Side-chain requirements for a nanobody against a YlxR domain-containing protein

The site on this YlxR domain-containing protein from Bowdeniella nasicola mixes acidic side chains with aliphatic and aromatic ones, spread over strands, helices and loops. A binder has to cover the nonpolar surface without leaving the neighbouring carboxylates buried and unpaired. All structures and binding outcomes described here came from a structure prediction model, and none was measured.

Target sequence: MSDVVHVPERTCVGCRTRAPRDQLIRFVLREGRACYDPQAAASGRGAWLHPDETCRQAALRNRGMSRAFRTQVLAIDEITQ

Starting nanobody sequence: DVQLVESGGGLVHPGGSLRLSCAASGRTSSIGTVGWFRQAPGKDREFVAAIVVLPGTTYYADSVQGRFTISRDNDKNSVYLQMNSLKPEDTAVYYCAARSTIFVSRKDRAYEYWGRGTQVTVSS

In silico complex, binder last:
């Protein structure tokens, strides 16, 4: 029996499927925007998203960030600065 | 202002391995994602793999999943594509491409910077 490498799973707010955390990128809420958290270390509630255009667009259309943060989210950051 | 140079292509027998390199220069701090595309003669350029520069999240086309591995080194100026279990249908020119955004696209037109390509030929 081989050892199982355990990677925590999170739900992508775009496609709404579970995935290993290392396949997703993290956002935190700042001033009404989902701000990219590249080191997954920023304080507060996190939202997780596949880093592809399909899941980004799905999250915008289905208000996935607003659901995840339990408040209105106006934008998703696309660059680190 | 960003330049990408591919290397590591060549001729290999089926089942063999190659490692491609993509060296970036210029304003490399502006790069959010790096991807590999390939184009076989007479076919459209297709997505192969991508990496989000931070935190290093990877994404693969179904046709290469489990055989190819994209990675990035510590200096953050080079991205690699390790290609194992190569098949004749992997024969193509392989291109490195980069975007400023943190979101991968499977569409080549979404990428801002491109290398000139490196030939990979898998032949028995």
């Amino acid at each position: 029996m081989s050892d199982v490498v355990h990677v925590p799973e999170r739900t992508c707010v775009g496609c709404r499927t579970r995935a290993p955390r290392d396949q997703l990128i993290r956002f935190v809420l700042r001033e009404g925007r989902a701000c990219y958290d590249p080191q997954a270390a920023a304080s507060g509630r996190g939202a997780w998203l596949h880093p592809d255009e399909t899941c980004r667009q799905a999250a915008l259309r289905n208000r996935g960030m607003s659901r995840a943060f339990r408040t209105q989210v106006l934008a998703i950051d696309e660059i680190t600065q | 202002d960003v330049q990408l140079v591919e290397s590591g292509g060549g001729l290999v027998h089926p089942g063999g391995s190659l490692r491609l390199s993509c060296a970036a220069s210029g304003r490399t701090s502006s790069i959010g994602t790096v991807g590999w595309f390939r184009q076989a003669p007479g076919k459209d350029r297709e997505f192969v793999a991508a990496i989000v520069v931070l935190p290093g999240t990877t994404y693969y086309a179904d046709s290469v999943q489990g055989r190819f591995t994209i990675s990035r080194d510590n200096d953050k100026n080079s991205v690699y594509l390790q290609m194992n279990s190569l098949k004749p249908e992997d024969t193509a020119v392989y291109y490195c491409a980069a975007r400023s955004t943190i979101f991968v696209s499977r569409k080549d037109r979404a990428y801002e910077y491109w290398g000139r390509g490196t030939q990979v030929t898998v032949s028995s």

Residues are numbered sequentially along each chain, not by an antibody scheme. The starting nanobody met the target through CDR2 and CDR3. Each variant was built from and compared with the best design up to that point, called the reference. Mutations always refer to the nanobody.

The variant T33V/Y59K was a better predicted binder than the starting design. In CDR2, Y59 had packed against target D52 and hydrogen-bonded to it, whereas K59 formed a salt bridge with that carboxylate. Position 33, in CDR1, made no stable contact before or after. The charge pair was the visible change, but the mutations were not tested separately. This variant became the reference.

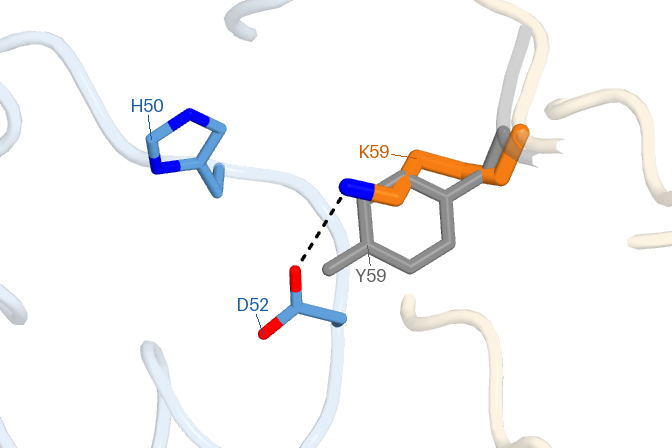
Y59K beside target H50 and D52, with the old side chain in gray, the new one in orange and target residues in blue. Only one of the repeated predictions is pictured each time, with dashes for its possible hydrogen bonds; the text counts only contacts that most of the models share.

L54V with P55S was predicted to be deleterious. In CDR2, the backbone hydrogen bond from L54 to target Y36 gave way to packing of V54 on target P38. P55 had rested on target I25, which the small, polar serine only grazed. A looser fit of this loop may have outweighed the packing gained in CDR3.

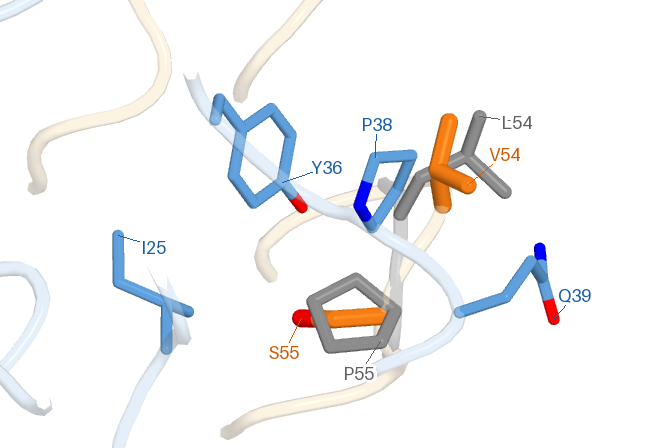
L54V and P55S near target I25, Y36, P38 and Q39.

Computed binding fell sharply with R99Y and V104I, both in CDR3. R99 had formed a salt bridge with target E53, and the uncharged tyrosine found no lasting partner. I104 preserved the main-chain hydrogen bonds to target P51 and E53, packing on P51 instead of D52. The missing charge pair seemed the likelier cause.

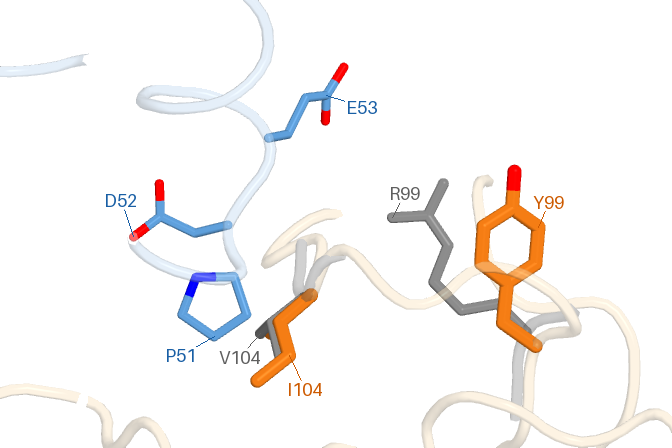
V104I and R99Y with target P51, D52 and E53.

L54V combined with F103I scored far below the reference. The F103 ring in CDR3 had lain among target I25, L49, P51, D52, E53, R56 and E78. Isoleucine gained target I79 but lost I25, L49 and E78, suggesting that a shorter, branched side chain could not fill this pocket. The pose shifted, V54 had no stable contact, and the R99 salt bridge broke.

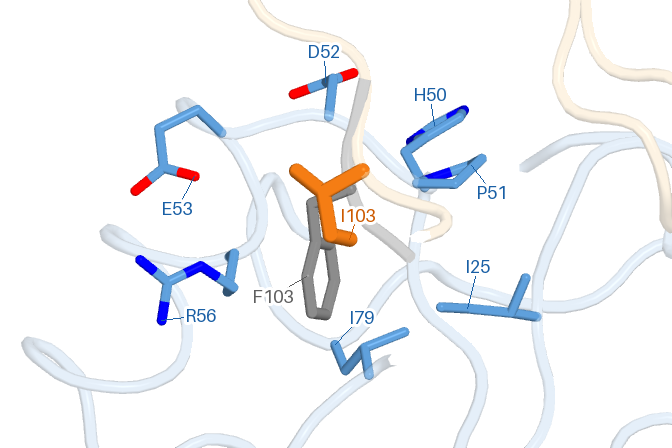
F103I among target I25, P51, D52, E53, R56 and I79.

The I102L/F103L variant was a much poorer predicted binder. L103 lost the same contacts as I103, and the nanobody again moved. I102 had packed on target I25, F27, Y36 and E78, while L102 kept Y36 and otherwise lay against target I79, T80 and Q81. Hydrophobicity alone was apparently not enough to hold CDR3 in place.

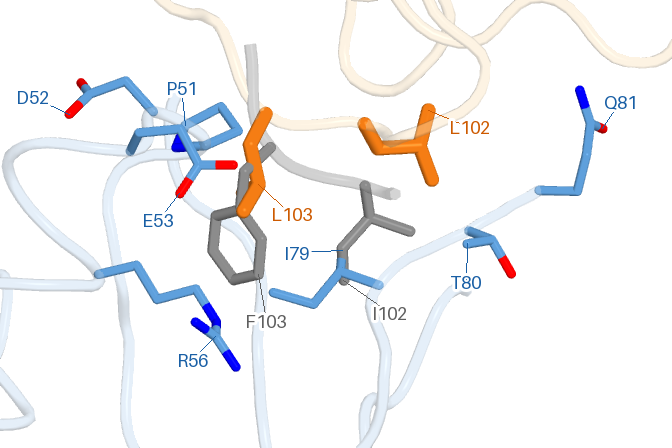
F103L and I102L with target P51, D52, E53, R56, I79, T80 and Q81.

R99E with F103P was far less likely to bind, by the model. No reliable pose emerged, so new contacts could not be read. On chemical grounds, glutamate would bring a like charge toward target E53, and proline would remove the aromatic ring while constraining the loop.

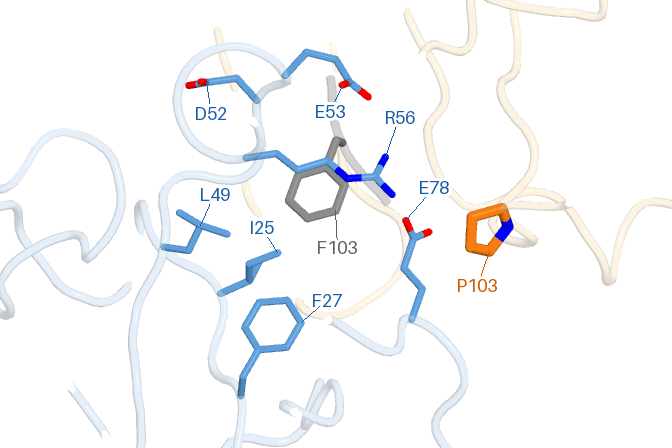
F103P laid onto the reference pose, with target I25, F27, L49, D52, E53, R56 and E78.

With I102L and V104H, computed binding went down. L102 stayed on target I25, Y36 and E78 but exchanged F27 for T80. H104 retained the valine's main-chain hydrogen bonds and its packing on target D52, yet the K59 salt bridge to D52 disappeared. The larger histidine may have disturbed that pair, though the leucine could also have contributed.

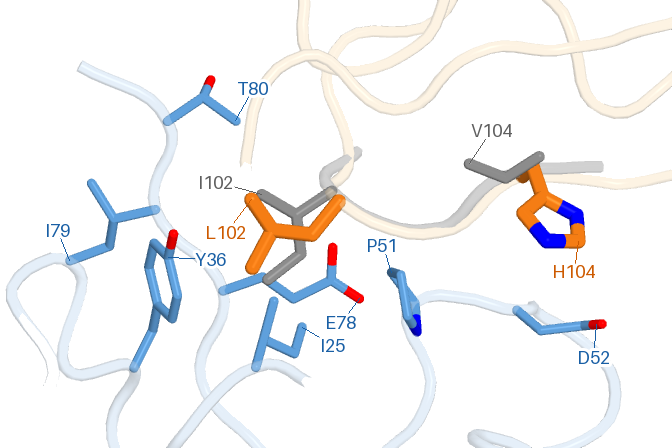
I102L and V104H with target I25, Y36, P51, D52, E78, I79 and T80.

The CDR3 mutations R99K and T101L together scored below the reference. Lysine kept the positive charge but not the salt bridge to target E53, perhaps because it lacks the reach and forked hydrogen-bonding group of arginine. L101 packed on target E78, which threonine had only brushed, and I102 gained target I79 and T80. The added packing apparently did not compensate.

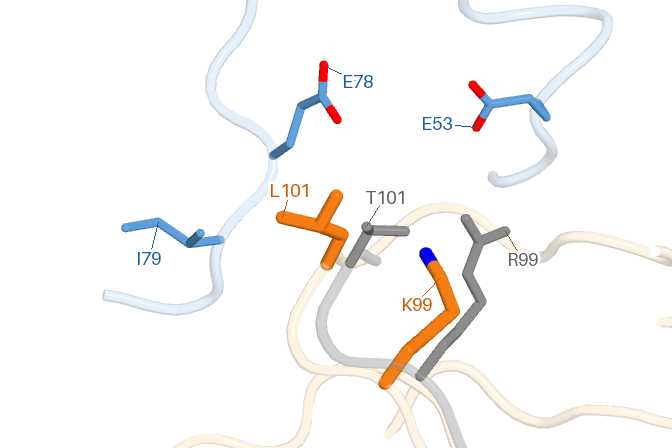
T101L and R99K near target E53, E78 and I79.

P55K with I102P gave a poorer predicted binder. K55 still touched target I25, added D22 and hydrogen-bonded to the backbone of target L24. P102, however, lost target F27 and E78, including the backbone hydrogen bond to E78, which proline has no amide hydrogen to donate. That loss, together with the L54 hydrogen bond to target Y36, plausibly outweighed the lysine's gains.

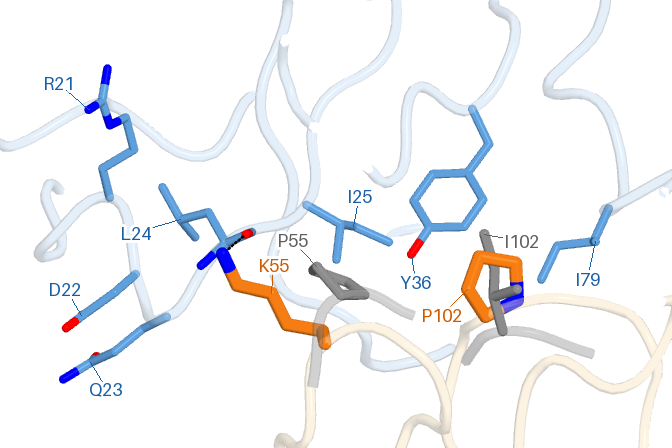
I102P and P55K with target D22, Q23, L24, I25, Y36 and I79.

The CDR2 combination P55A, T57I and K59Y was predicted to be beneficial. I57 kept the threonine's packing on target Q23 and P51 and extended it to L24. The restored Y59 replaced the salt bridge with a hydrogen bond to target D52 and packed on both P51 and D52. A55 made only glancing contact, and L54 traded its hydrogen bond to target Y36 for packing on P38. Fuller nonpolar coverage around P51 was a reasonable explanation, though no mutation was isolated. This variant became the reference.

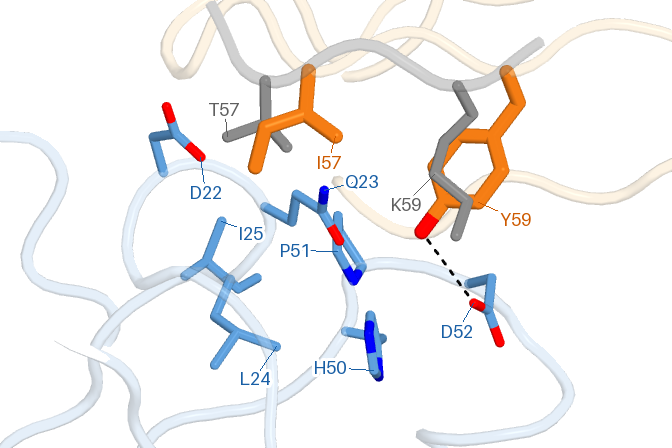
T57I and K59Y with target D22, Q23, L24, I25, H50, P51 and D52.

Y59F with R99E scored far below this new reference. F59 packed on target P51 and D52 as tyrosine had, but lacked the hydroxyl that bonded to D52. E99 made no stable contact in place of the salt bridge to target E53. Both carboxylates thus lost a polar partner, and charge repulsion may have added to the cost.

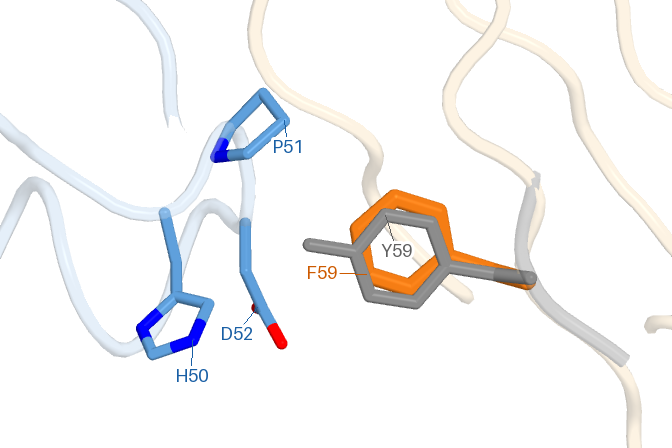
Y59F beside target H50, P51 and D52.

F103H with S105G was predicted to be strongly deleterious. Histidine remained in the pocket but no longer reached target I25 or E78, consistent with a smaller, more polar ring fitting less well. Position 105 only brushed target E53 as either residue, although glycine may have loosened CDR3. Hydrogen bonds from Y59, T101 and I102 were lost, and a new salt bridge between nanobody R106 and target D52 did not offset the losses.

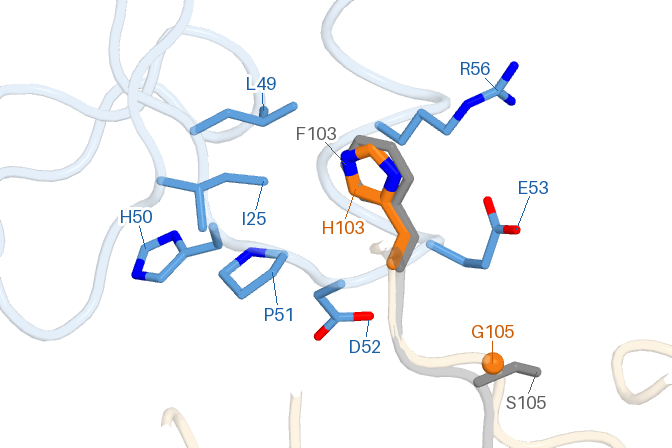
F103H and S105G with target I25, L49, P51, D52, E53 and R56.

The model rated I57H/F103Q much less likely to bind. It could not place the nanobody with confidence. Both mutations put polar groups where nonpolar side chains had packed around target P51, which was a possible cause, but there were no contacts to confirm it.

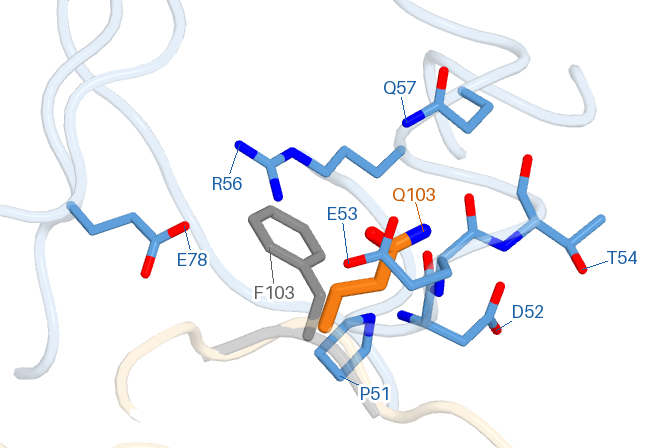
F103Q laid onto the reference pose, with target P51, D52, E53, T54, R56, Q57 and E78.

For I57F with S100G, computed binding dropped steeply. F57 kept the isoleucine's contacts and added target D22 and I25, while G100 lost the serine's faint contact with target E78. The Y59 hydrogen bond to target D52 also disappeared. These changes did not readily explain so large a fall, although crowding by the ring or a more flexible CDR3 might have.

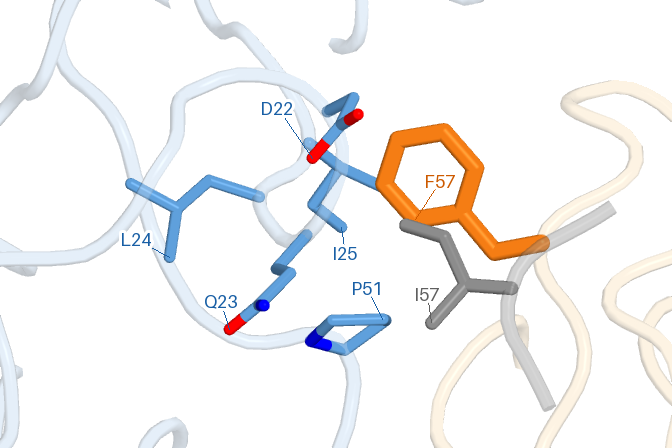
I57F against target D22, Q23, L24, I25 and P51.

L54V, I57N and Y59R together made a poorer predicted binder. V54 packed on target P38 as leucine had, and R59 kept the tyrosine's packing while forming a salt bridge with target D52. N57 hydrogen-bonded to the backbone of target D22 but left Q23 and L24, and T101 lost its hydrogen bond to target E78. The new polar contacts seemingly did not repay these losses.

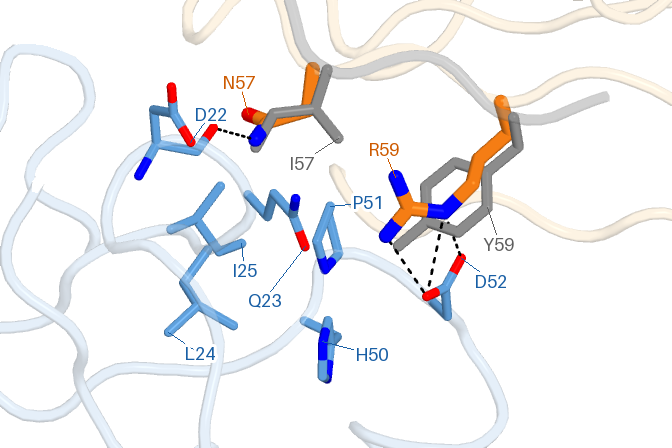
I57N and Y59R with target D22, Q23, L24, I25, H50, P51 and D52.

The variant carrying Y59G, S100D and I102E scored far below the reference. Glycine gave up the tyrosine's hold on target P51 and D52, and D100 merely grazed target I79. E102 retained only target Y36, losing I25 and E78. Besides removing packing, these mutations placed negative charge near the acidic E78, which was probably unfavorable.

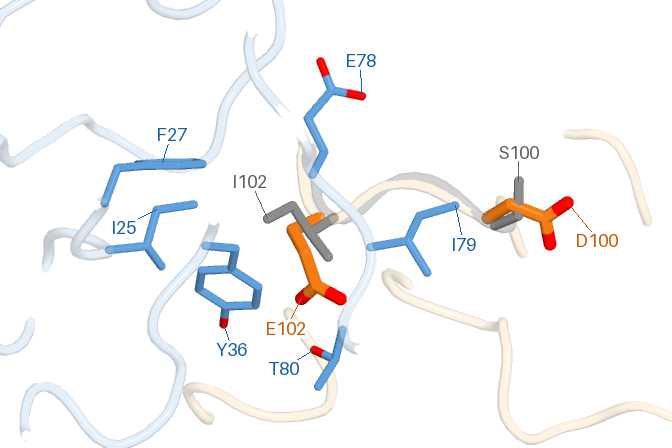
I102E and S100D with target I25, F27, Y36, E78, I79 and T80.

V52P with V104N lowered computed binding. In CDR2, P52 packed on target P51 just as valine had. N104 kept the main-chain hydrogen bonds and replaced packing on target D52 with a hydrogen bond, but Y59 lost its own bond to that residue and T101 lost its bond to target E78. Asparagine may simply have competed with tyrosine, and an effect of proline on loop shape could not be excluded.

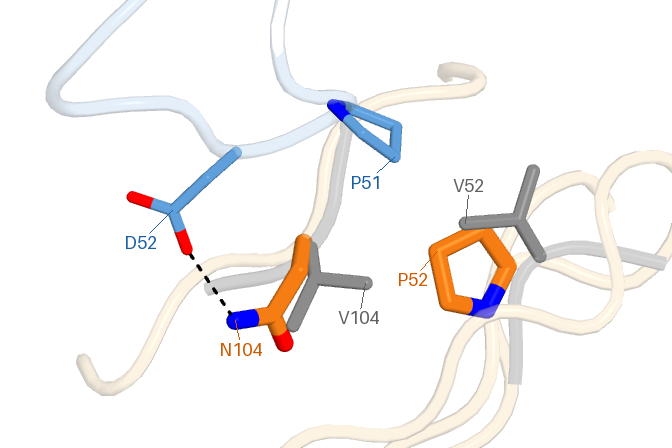
V104N and V52P beside target P51 and D52.

I57V with F103L was a far poorer predicted binder. No dependable pose was obtained. Both mutations shrank side chains that had packed around target P51, and the result agreed with the earlier leucine at 103, though the valine's share remained unknown.

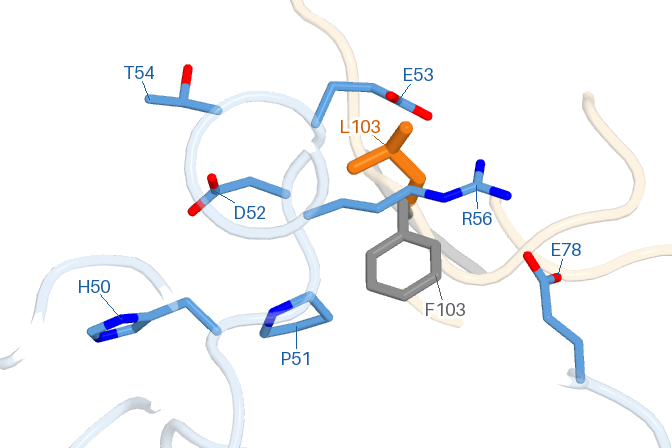
F103L laid onto the reference pose, with target H50, P51, D52, E53, T54, R56 and E78.

With V52Q and L54F, computed binding went up. Nanobody Q52 kept the packing on target P51 and added a hydrogen bond to target Y36. F54 left target P38 to pack on Y36 and T80, so the tyrosine gained both a polar and an aromatic partner, a likely source of the gain. I102 regained target F27, while F103 lost target I25 and some hydrogen bonding from CDR3 to target E78 was given up. Both mutations were retained.

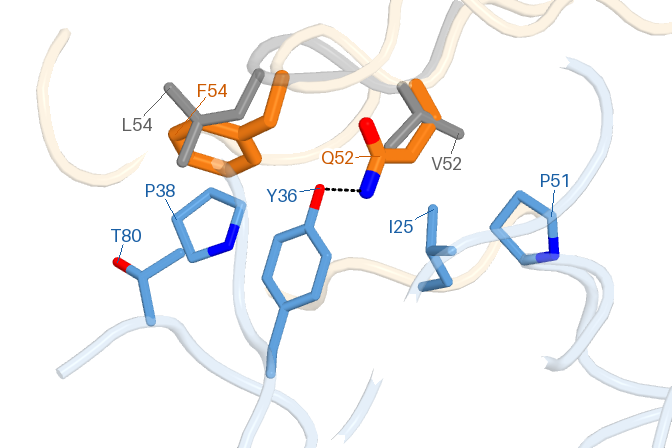
V52Q and L54F with target I25, Y36, P38, P51 and T80.

This variant was the best design overall. It differed from the start by T33V, V52Q, L54F, P55A and T57I, was a far better predicted binder, and had a confidently modelled interface.

Final nanobody sequence: DVQLVESGGGLVHPGGSLRLSCAASGRTSSIGVVGWFRQAPGKDREFVAAIQVFAGITYYADSVQGRFTISRDNDKNSVYLQMNSLKPEDTAVYYCAARSTIFVSRKDRAYEYWGRGTQVTVSS

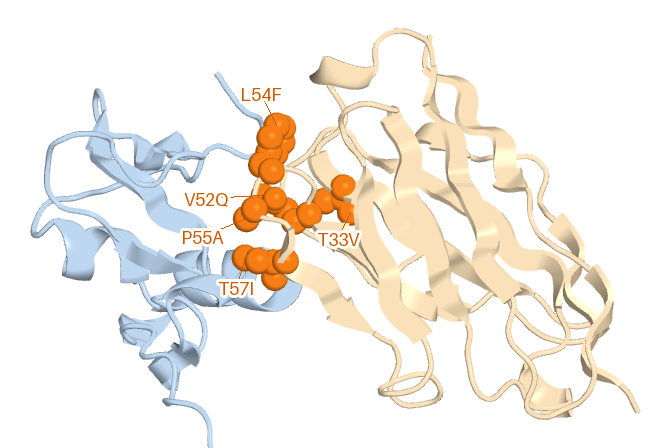
The whole final complex, with the target in pale blue, the nanobody in pale orange and the side chains that differ from the start as orange spheres.

The predictions favored a conserved CDR3 with a reshaped CDR2, although mutations were always combined and individual roles remained inferences. In CDR3, this target called for phenylalanine at 103, in the pocket lined by target L49, P51 and R56, and arginine at 99 to pair with target E53. Isoleucine at 102 covered target F27 and Y36 and bonded through its backbone to E78, while valine at 104 made main-chain bonds to target P51 and E53. In CDR2, the model favored glutamine at 52 with an aromatic ring at 54 around target Y36, isoleucine at 57 against target Q23, L24 and P51, and a hydrogen-bond donor at 59 for target D52, either tyrosine or lysine.

The predictions argued against smaller or more polar residues at 103, any tested replacement of R99 (even lysine), added acidic groups in CDR3, proline at 102, and larger or polar residues at 104. They also disfavored variants with valine at 54, or with aromatic, polar or smaller residues in place of I57. New contacts were generally no help in the model when they came at the expense of these anchors.